# Designing a minibinder against a HigB family toxin

The target is a type II toxin-antitoxin system HigB family toxin from Pseudomonadota.

Target sequence: MQAWRKTIEARSFPNFAALKQTFNATDKAGDYYVFDVGGNKYRIVTSIHFNSQQLFIRHVFTHKEYDKWKP

Starting binder sequence: SNEEELRFMLAIVRLIQRQLAELITTTAGEIRAARDSGDEEAARRLEEELAMLVDIYNEFQRKIEELEARLAAQ

In silico complex, binder last:
């Protein structure tokens, strides 16, 4: 288990800049990662834990709903 | 490397799409339950949500195919 986790961590991109550079439609909102989908139709708000490769969808919004929600 | 970045991105996009598939399944069940109980307002809201989730799922499928093609070209 720990050896597997350490191998995963070694392969992970450690920061948001690398994610945004390779997945253009990504932004950061506080502790969340937000994916722009469908040419600005939708926003998917996620929590990503890079060390454990865990991702959780927290919200799926239209563009307008996200604008009301975002800090 | 570019290959490592593509593999990481593909892993993220696949994780999101898998969770979207689970949400789609759950939402479809909720629509059936709402209709069975006669709650038409809830059913209508859930149908709009389902249409949105399916649209997003399909966008992620296209992104996966793009990333797989780029990775194969490495």
């Amino acid at each position: 288990m720990q050896a597997w986790r350490k191998t995963i961590e070694a392969r992970s991109f450690p920061n948001f800049a690398a994610l945004k550079q390779t997945f253009n439609a990504t932004d950061k909102a506080g502790d969340y990662y937000v994916f722009d989908v469908g040419g600005n139709k939708y926003r998917i708000v996620t929590s990503i834990h890079f060390n454990s490769q865990q991702l959780f969808i927290r919200h799926v919004f239209t563009h307008k709903e996200y604008d009301k929600w975002k800090p | 490397s570019n290959e490592e970045e593509l593999r990481f991105m593909l892993a993220i996009v696949r994780l999101i799409q898998r969770q979207l598939a689970e949400l789609i399944t759950t939402t479809a069940g909720e629509i059936r339950a709402a209709r069975d109980s006669g709650d038409e307002e809830a059913a209508r809201r859930l149908e709009e949500e389902l249409a949105m989730l399916v649209d997003i799922y399909n966008e992620f499928q296209r992104k996966i195919e793009e990333l797989e093609a780029r990775l194969a070209a490495q």

All structures and outcomes here are model predictions, not experimental measurements.

## The hydrophobic face of the first helix

The first mutant changes binder Phe8 to Asp and Leu53 to Phe; the original residues lie against target Phe50 and Val60, respectively. The pair is predicted to weaken binding. The binder shifts, Asp8 meets target Pro14, and Phe53 stays on Val60. Losing the aromatic pairing may hurt, though either mutation could be responsible.

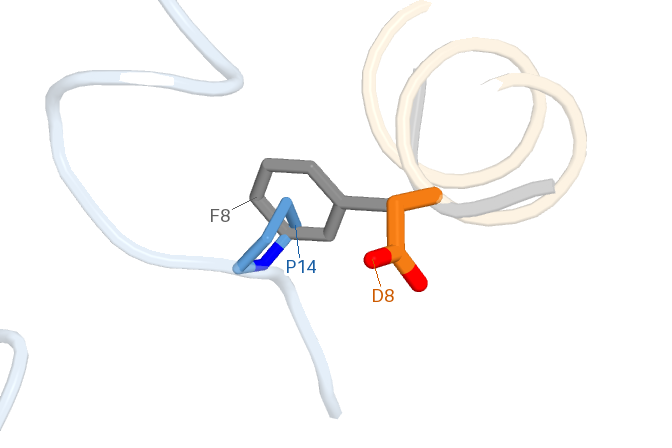
Phe8 to Asp near target Pro14, with the old binder overlaid on the new pose (old side chain gray, new orange, target residues blue). Here and below, any dashes link polar atoms that lie close in one sampled model; the text goes by what most predictions agree on, which may be fewer bonds.

Binder Leu20, which rests on target Ile57, becomes Glu. Predicted binding is far weaker, and the model cannot place the binder reliably. A carboxylate probably pays heavily for leaving water to sit against a hydrocarbon.

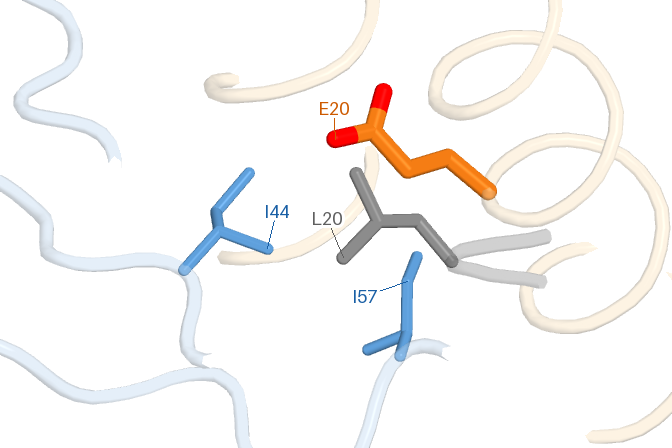
Leu20 to Glu, with target Ile44 and Ile57.

Next come Glu5 to Asp and Ile12 to Val. Glu5 grazes target Thr22, while Ile12 contacts target Phe35. This mutant is predicted to weaken binding. Asp5 gains a salt bridge to target Arg11, and Val12 trades Phe35 for Leu19. The smaller valine may underfill its hydrophobic site.

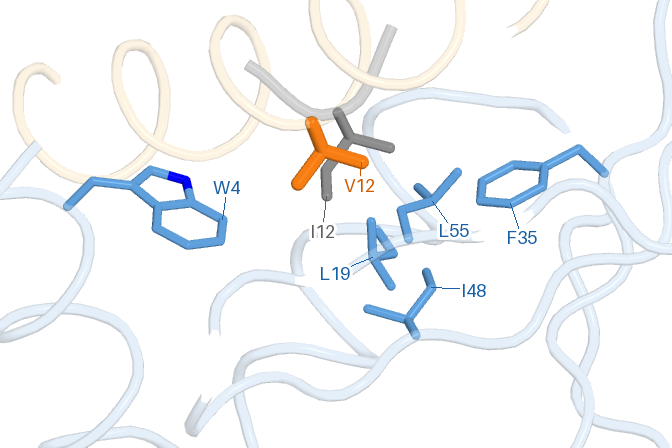
Ile12 to Val among target Leu19, Phe35, Ile48 and Leu55.

Binder Leu20 and Leu23, both against target Ile57, become Ile and Asn, respectively. Modelled binding weakens. Ile20 keeps its contact, but Asn23 hardly reaches Ile57, and binder Leu15 and Leu53 lose their partners. A short polar amide seems a poor cover for this patch.

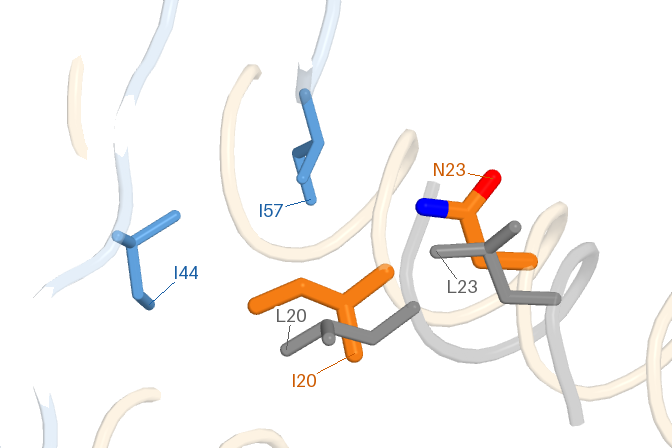
Leu20 to Ile and Leu23 to Asn, with target Ile44 and Ile57.

Glu5 to Tyr is paired with Leu23 to Phe, replacing a light touch on target Thr22 and a contact with Ile57. Together they are predicted to weaken binding. Tyr5 reaches target Ala18 and Phe23 stays on Ile57, so the contacts offer no clear explanation.

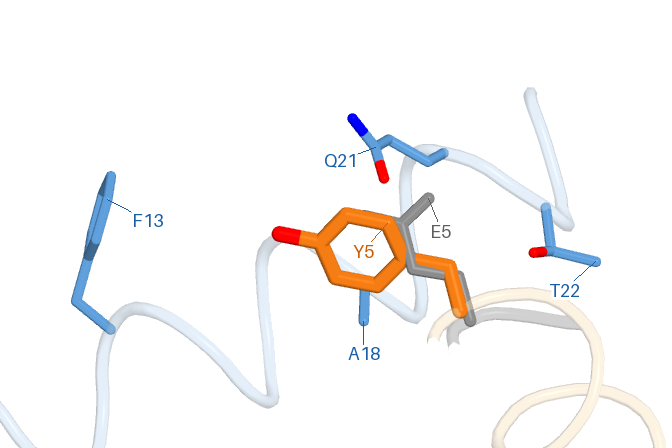
Glu5 to Tyr, with target Phe13, Ala18, Gln21 and Thr22.

Another mutant takes Phe8 to Tyr and Leu53 to Asn, at the contacts with target Phe50 and Val60. It is predicted to weaken binding sharply, and no trustworthy pose emerges. Both mutations bring polar groups to nonpolar partners, which plausibly makes burial costly.

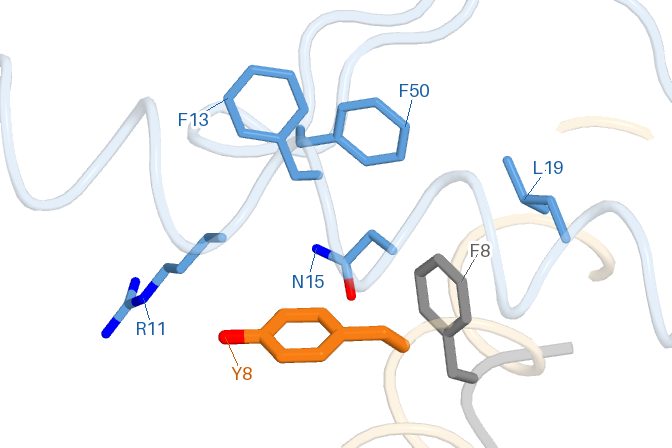
Phe8 to Tyr, with target Asn15, Leu19 and Phe50.

Binder Ile12, on target Phe35, becomes Tyr, and Leu23, on target Ile57, becomes Met. The combination is predicted to strengthen binding and becomes the working design. Tyr12 spreads across target Leu19, Ile48, Phe50, Gln53 and Leu55, while Met23 retains Ile57. The ring probably fills this site more completely, although its effect cannot be separated from the methionine's.

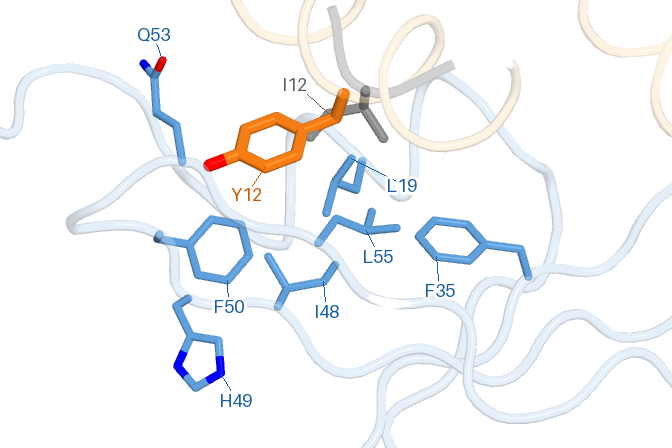
Ile12 to Tyr among target Leu19, Ile48, Phe50, Gln53 and Leu55.

Binder Glu5, now brushing target Ala18 and Gln21, changes to Met. Predicted binding is essentially unchanged, and the working design keeps Glu. Met5 settles on Ala18, while binder Tyr12 loses target Gln53. Extra contact at this rim appears to be worth little.

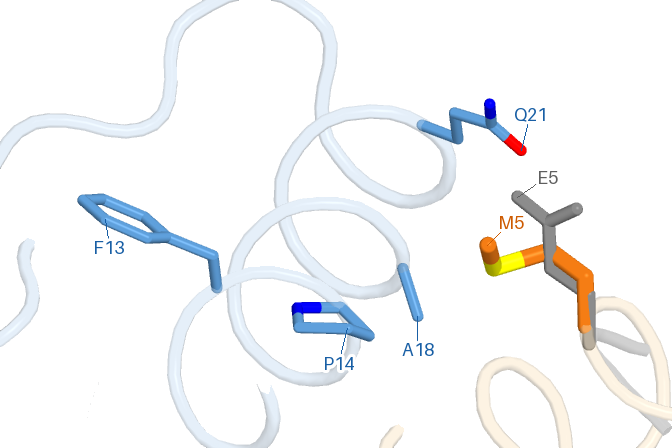
Glu5 to Met, with target Ala18 and Gln21.

## The second helix and the polar contacts

Binder Phe60, nestled against target Phe23, Val37 and Ile44, becomes His. This is predicted to weaken binding greatly, leaving the binder's placement uncertain. The smaller, polar imidazole likely cannot stand in for a phenyl ring in such oily surroundings.

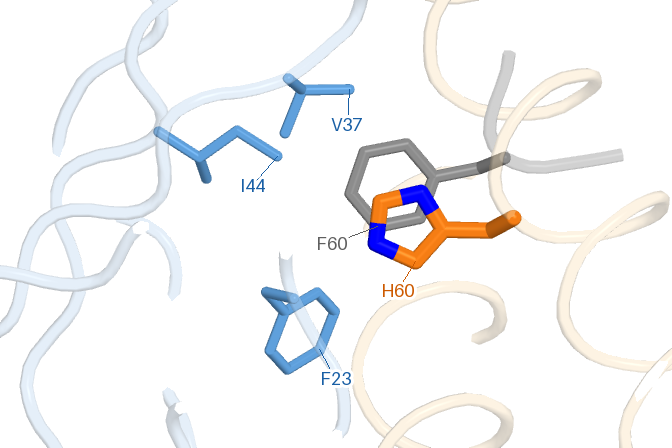
Phe60 to His, with target Phe23, Val37 and Ile44.

Gln19 to Glu comes with Phe60 to Leu. Gln19 hydrogen-bonds to the backbone of target Leu55 and Ile57, and Phe60 occupies the site just described. Expected binding is weaker. In a shifted pose, Glu19 touches Ile57 without those hydrogen bonds, and Leu60 keeps only Val37. Glutamate lacks glutamine's hydrogen-bond donor and leucine covers less surface, so both may contribute.

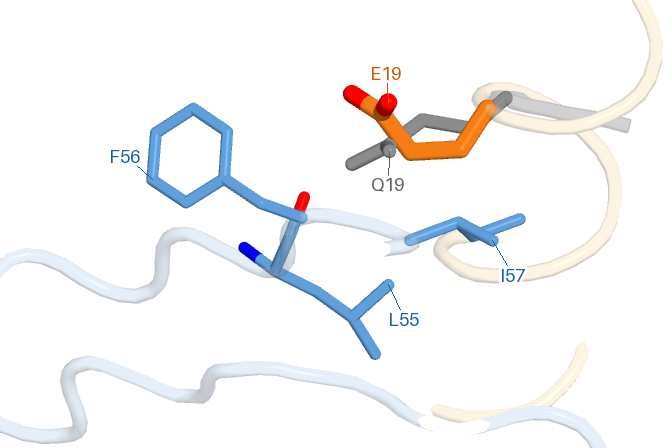
Gln19 to Glu, with target Leu55, Phe56 and Ile57.

Binder Asp55, which forms a salt bridge with target Lys41 and a hydrogen bond with Tyr42, becomes Glu. Lys63, against target Thr22, becomes Ser. The prediction is much weaker binding. Glu55 preserves both polar bonds, but Ser63 has no lasting partner, and binder Leu15 and Gln19 stop packing against target Leu55. The longer acid may nudge the helices, or the lysine's reach may be missed.

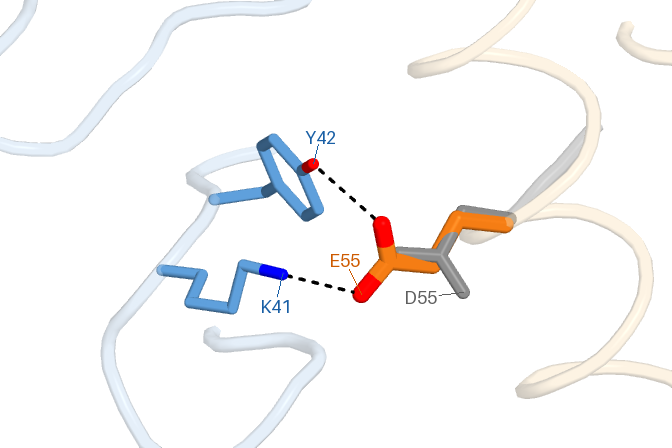
Asp55 to Glu, with target Lys41 and Tyr42.

## Where the binder meets the target's helix and loops

Met9 to Phe is combined with Ile16 to Thr. Met9 touches target Ala18 and Thr22; Ile16 touches target Phe35 and Leu55. The mutant is predicted to weaken binding severely. The binder moves, with Phe9 on target Thr22 and Phe23, and Thr16 on Ile57. Binder Gln19 loses its backbone bond to Leu55. Crowding at position 9 and lost hydrophobic bulk at 16 are both plausible causes.

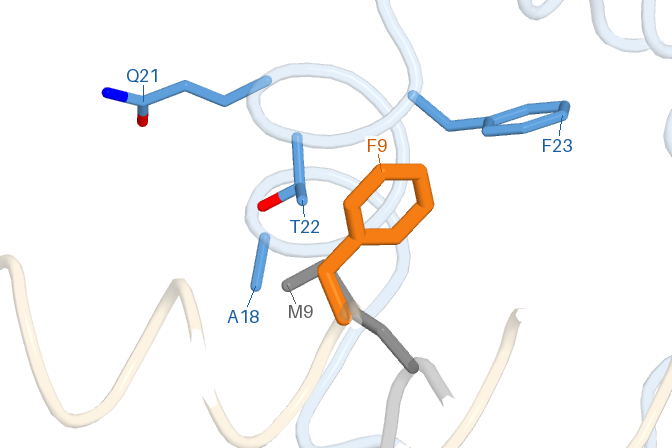
Met9 to Phe, with target Ala18, Thr22 and Phe23.

The same Met9 next becomes Ser, while Glu59, beside target Val37 and Gly38, becomes Asp. Modelled binding stays about level, and neither mutation is kept. Ser9 hydrogen-bonds to the backbone of target Ala18, and Asp59 to that of Gly38. These bonds may simply offset lost packing.

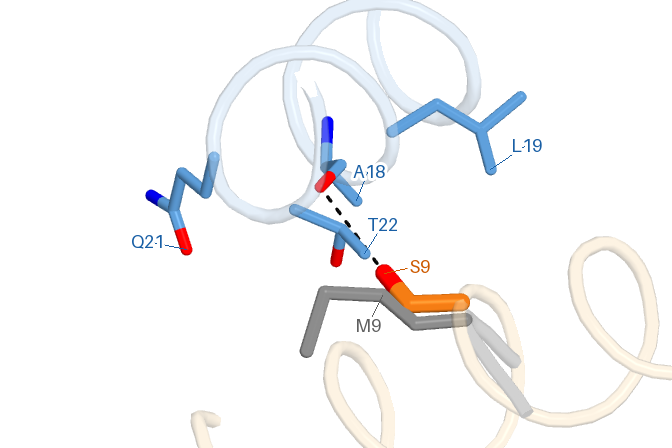
Met9 to Ser, with target Ala18, Leu19, Gln21 and Thr22.

Binder Leu15, on target Leu55, becomes Ile, and Glu59, at target Val37 and Gly38, becomes Arg. This pair is predicted to strengthen binding, so both join the working design. Each keeps the same partners, and Arg59 also comes near the like-charged target Lys41. The contacts do not account for the gain.

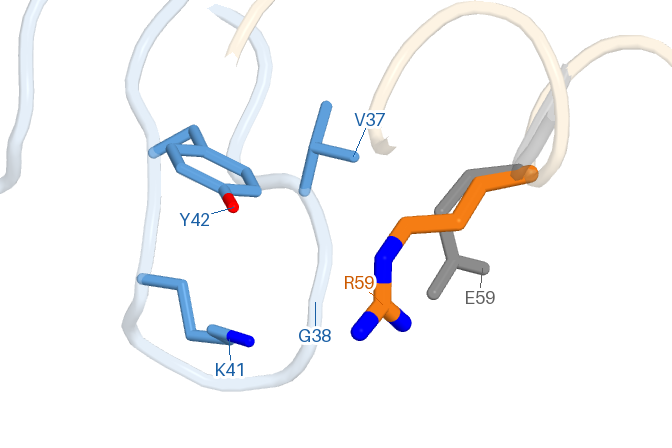
Glu59 to Arg, with target Val37, Gly38, Lys41 and Tyr42.

## The binder's N-terminal turns

Glu4 to Lys and Phe8 to Glu alter a salt bridge with target Arg11 and a ring lying on target Asn15, Ala18 and Phe50. Predicted binding drops steeply, with no dependable pose. Lysine could repel Arg11, and glutamate is a poor chemical match for Phe50.

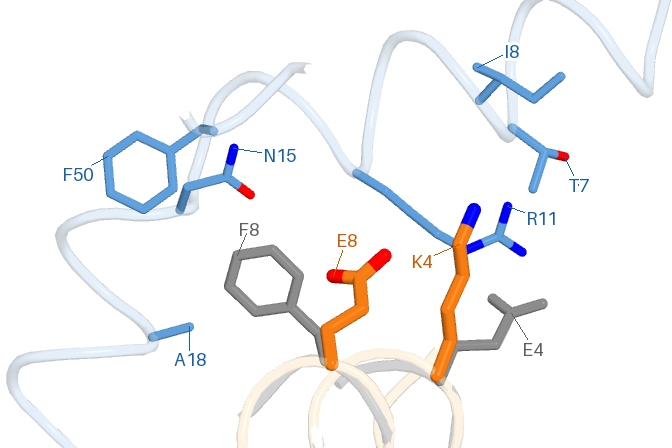
Phe8 to Glu and Glu4 to Lys, overlaid on the earlier pose, with target Arg11, Asn15, Ala18 and Phe50.

Glu5 to Met is tried on the current working design, where Glu5 has no persistent target partner. This time it is predicted to weaken binding greatly. The binder adopts another pose, with Met5 on target Gln53. The contacts do not show why, but a mutation that was neutral before Ile15 and Arg59 arrived need not stay so.

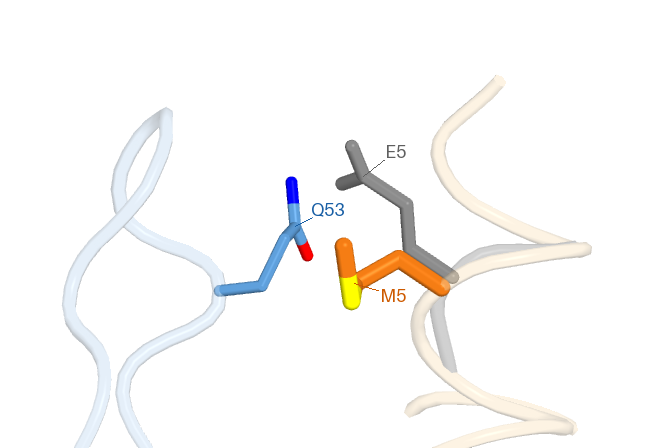
Glu5 to Met near target Gln53, with the old binder overlaid on the new pose.

Binder Met9, resting on target Thr22, becomes Ala. The mutation is predicted to strengthen binding and is kept. Ala9 still touches Thr22, and binder Lys63 moves from Thr22 to target Phe23. A small, helix-favoring residue may let the helices sit together more comfortably, consistent with the tolerated serine and the poor showing of the phenylalanine mutant.

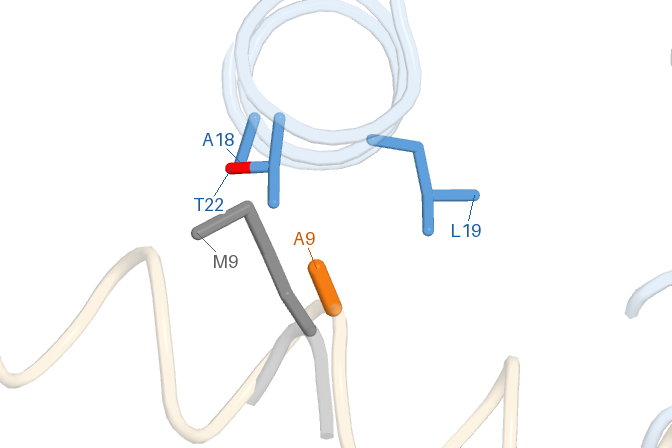
Met9 to Ala, with target Ala18, Leu19 and Thr22.

## What the target wants

The best design overall carries Met9 to Ala, Ile12 to Tyr, Leu15 to Ile, Leu23 to Met and Glu59 to Arg. Its interface is confidently modelled, and it is predicted to bind far more strongly than the starting binder.

Final binder sequence: SNEEELRFALAYVRIIQRQLAEMITTTAGEIRAARDSGDEEAARRLEEELAMLVDIYNRFQRKIEELEARLAAQ

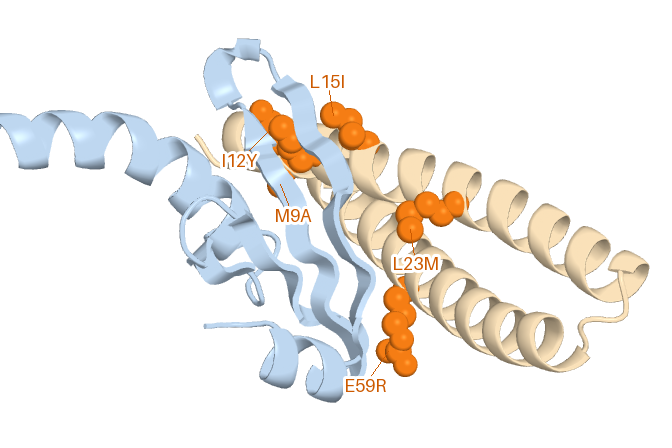
The final complex, with the target pale blue, the binder pale orange and side chains that differ from the start as orange spheres.

The predictions favor a broad hydrophobic face with aromatic anchors: binder Phe8 and Tyr12 around target Phe50, and binder Phe60 against target Phe23, Val37 and Ile44. Between them, aliphatic side chains at binder positions 15, 16, 20 and 23 cover target Phe35, Leu55 and Ile57, while those at 52, 53 and 56 cover Tyr42, Ile44 and Val60.

They also favor an amide at binder position 19 for the target's backbone, Asp55 for target Lys41 and Tyr42, a long side chain at 63 and a small one at 9. Many of these preferences rest on paired mutations. The clearest things to avoid, according to the single mutants, are an acid at position 20, a polar ring at 60 and, with Ile15 and Arg59 present, methionine at 5.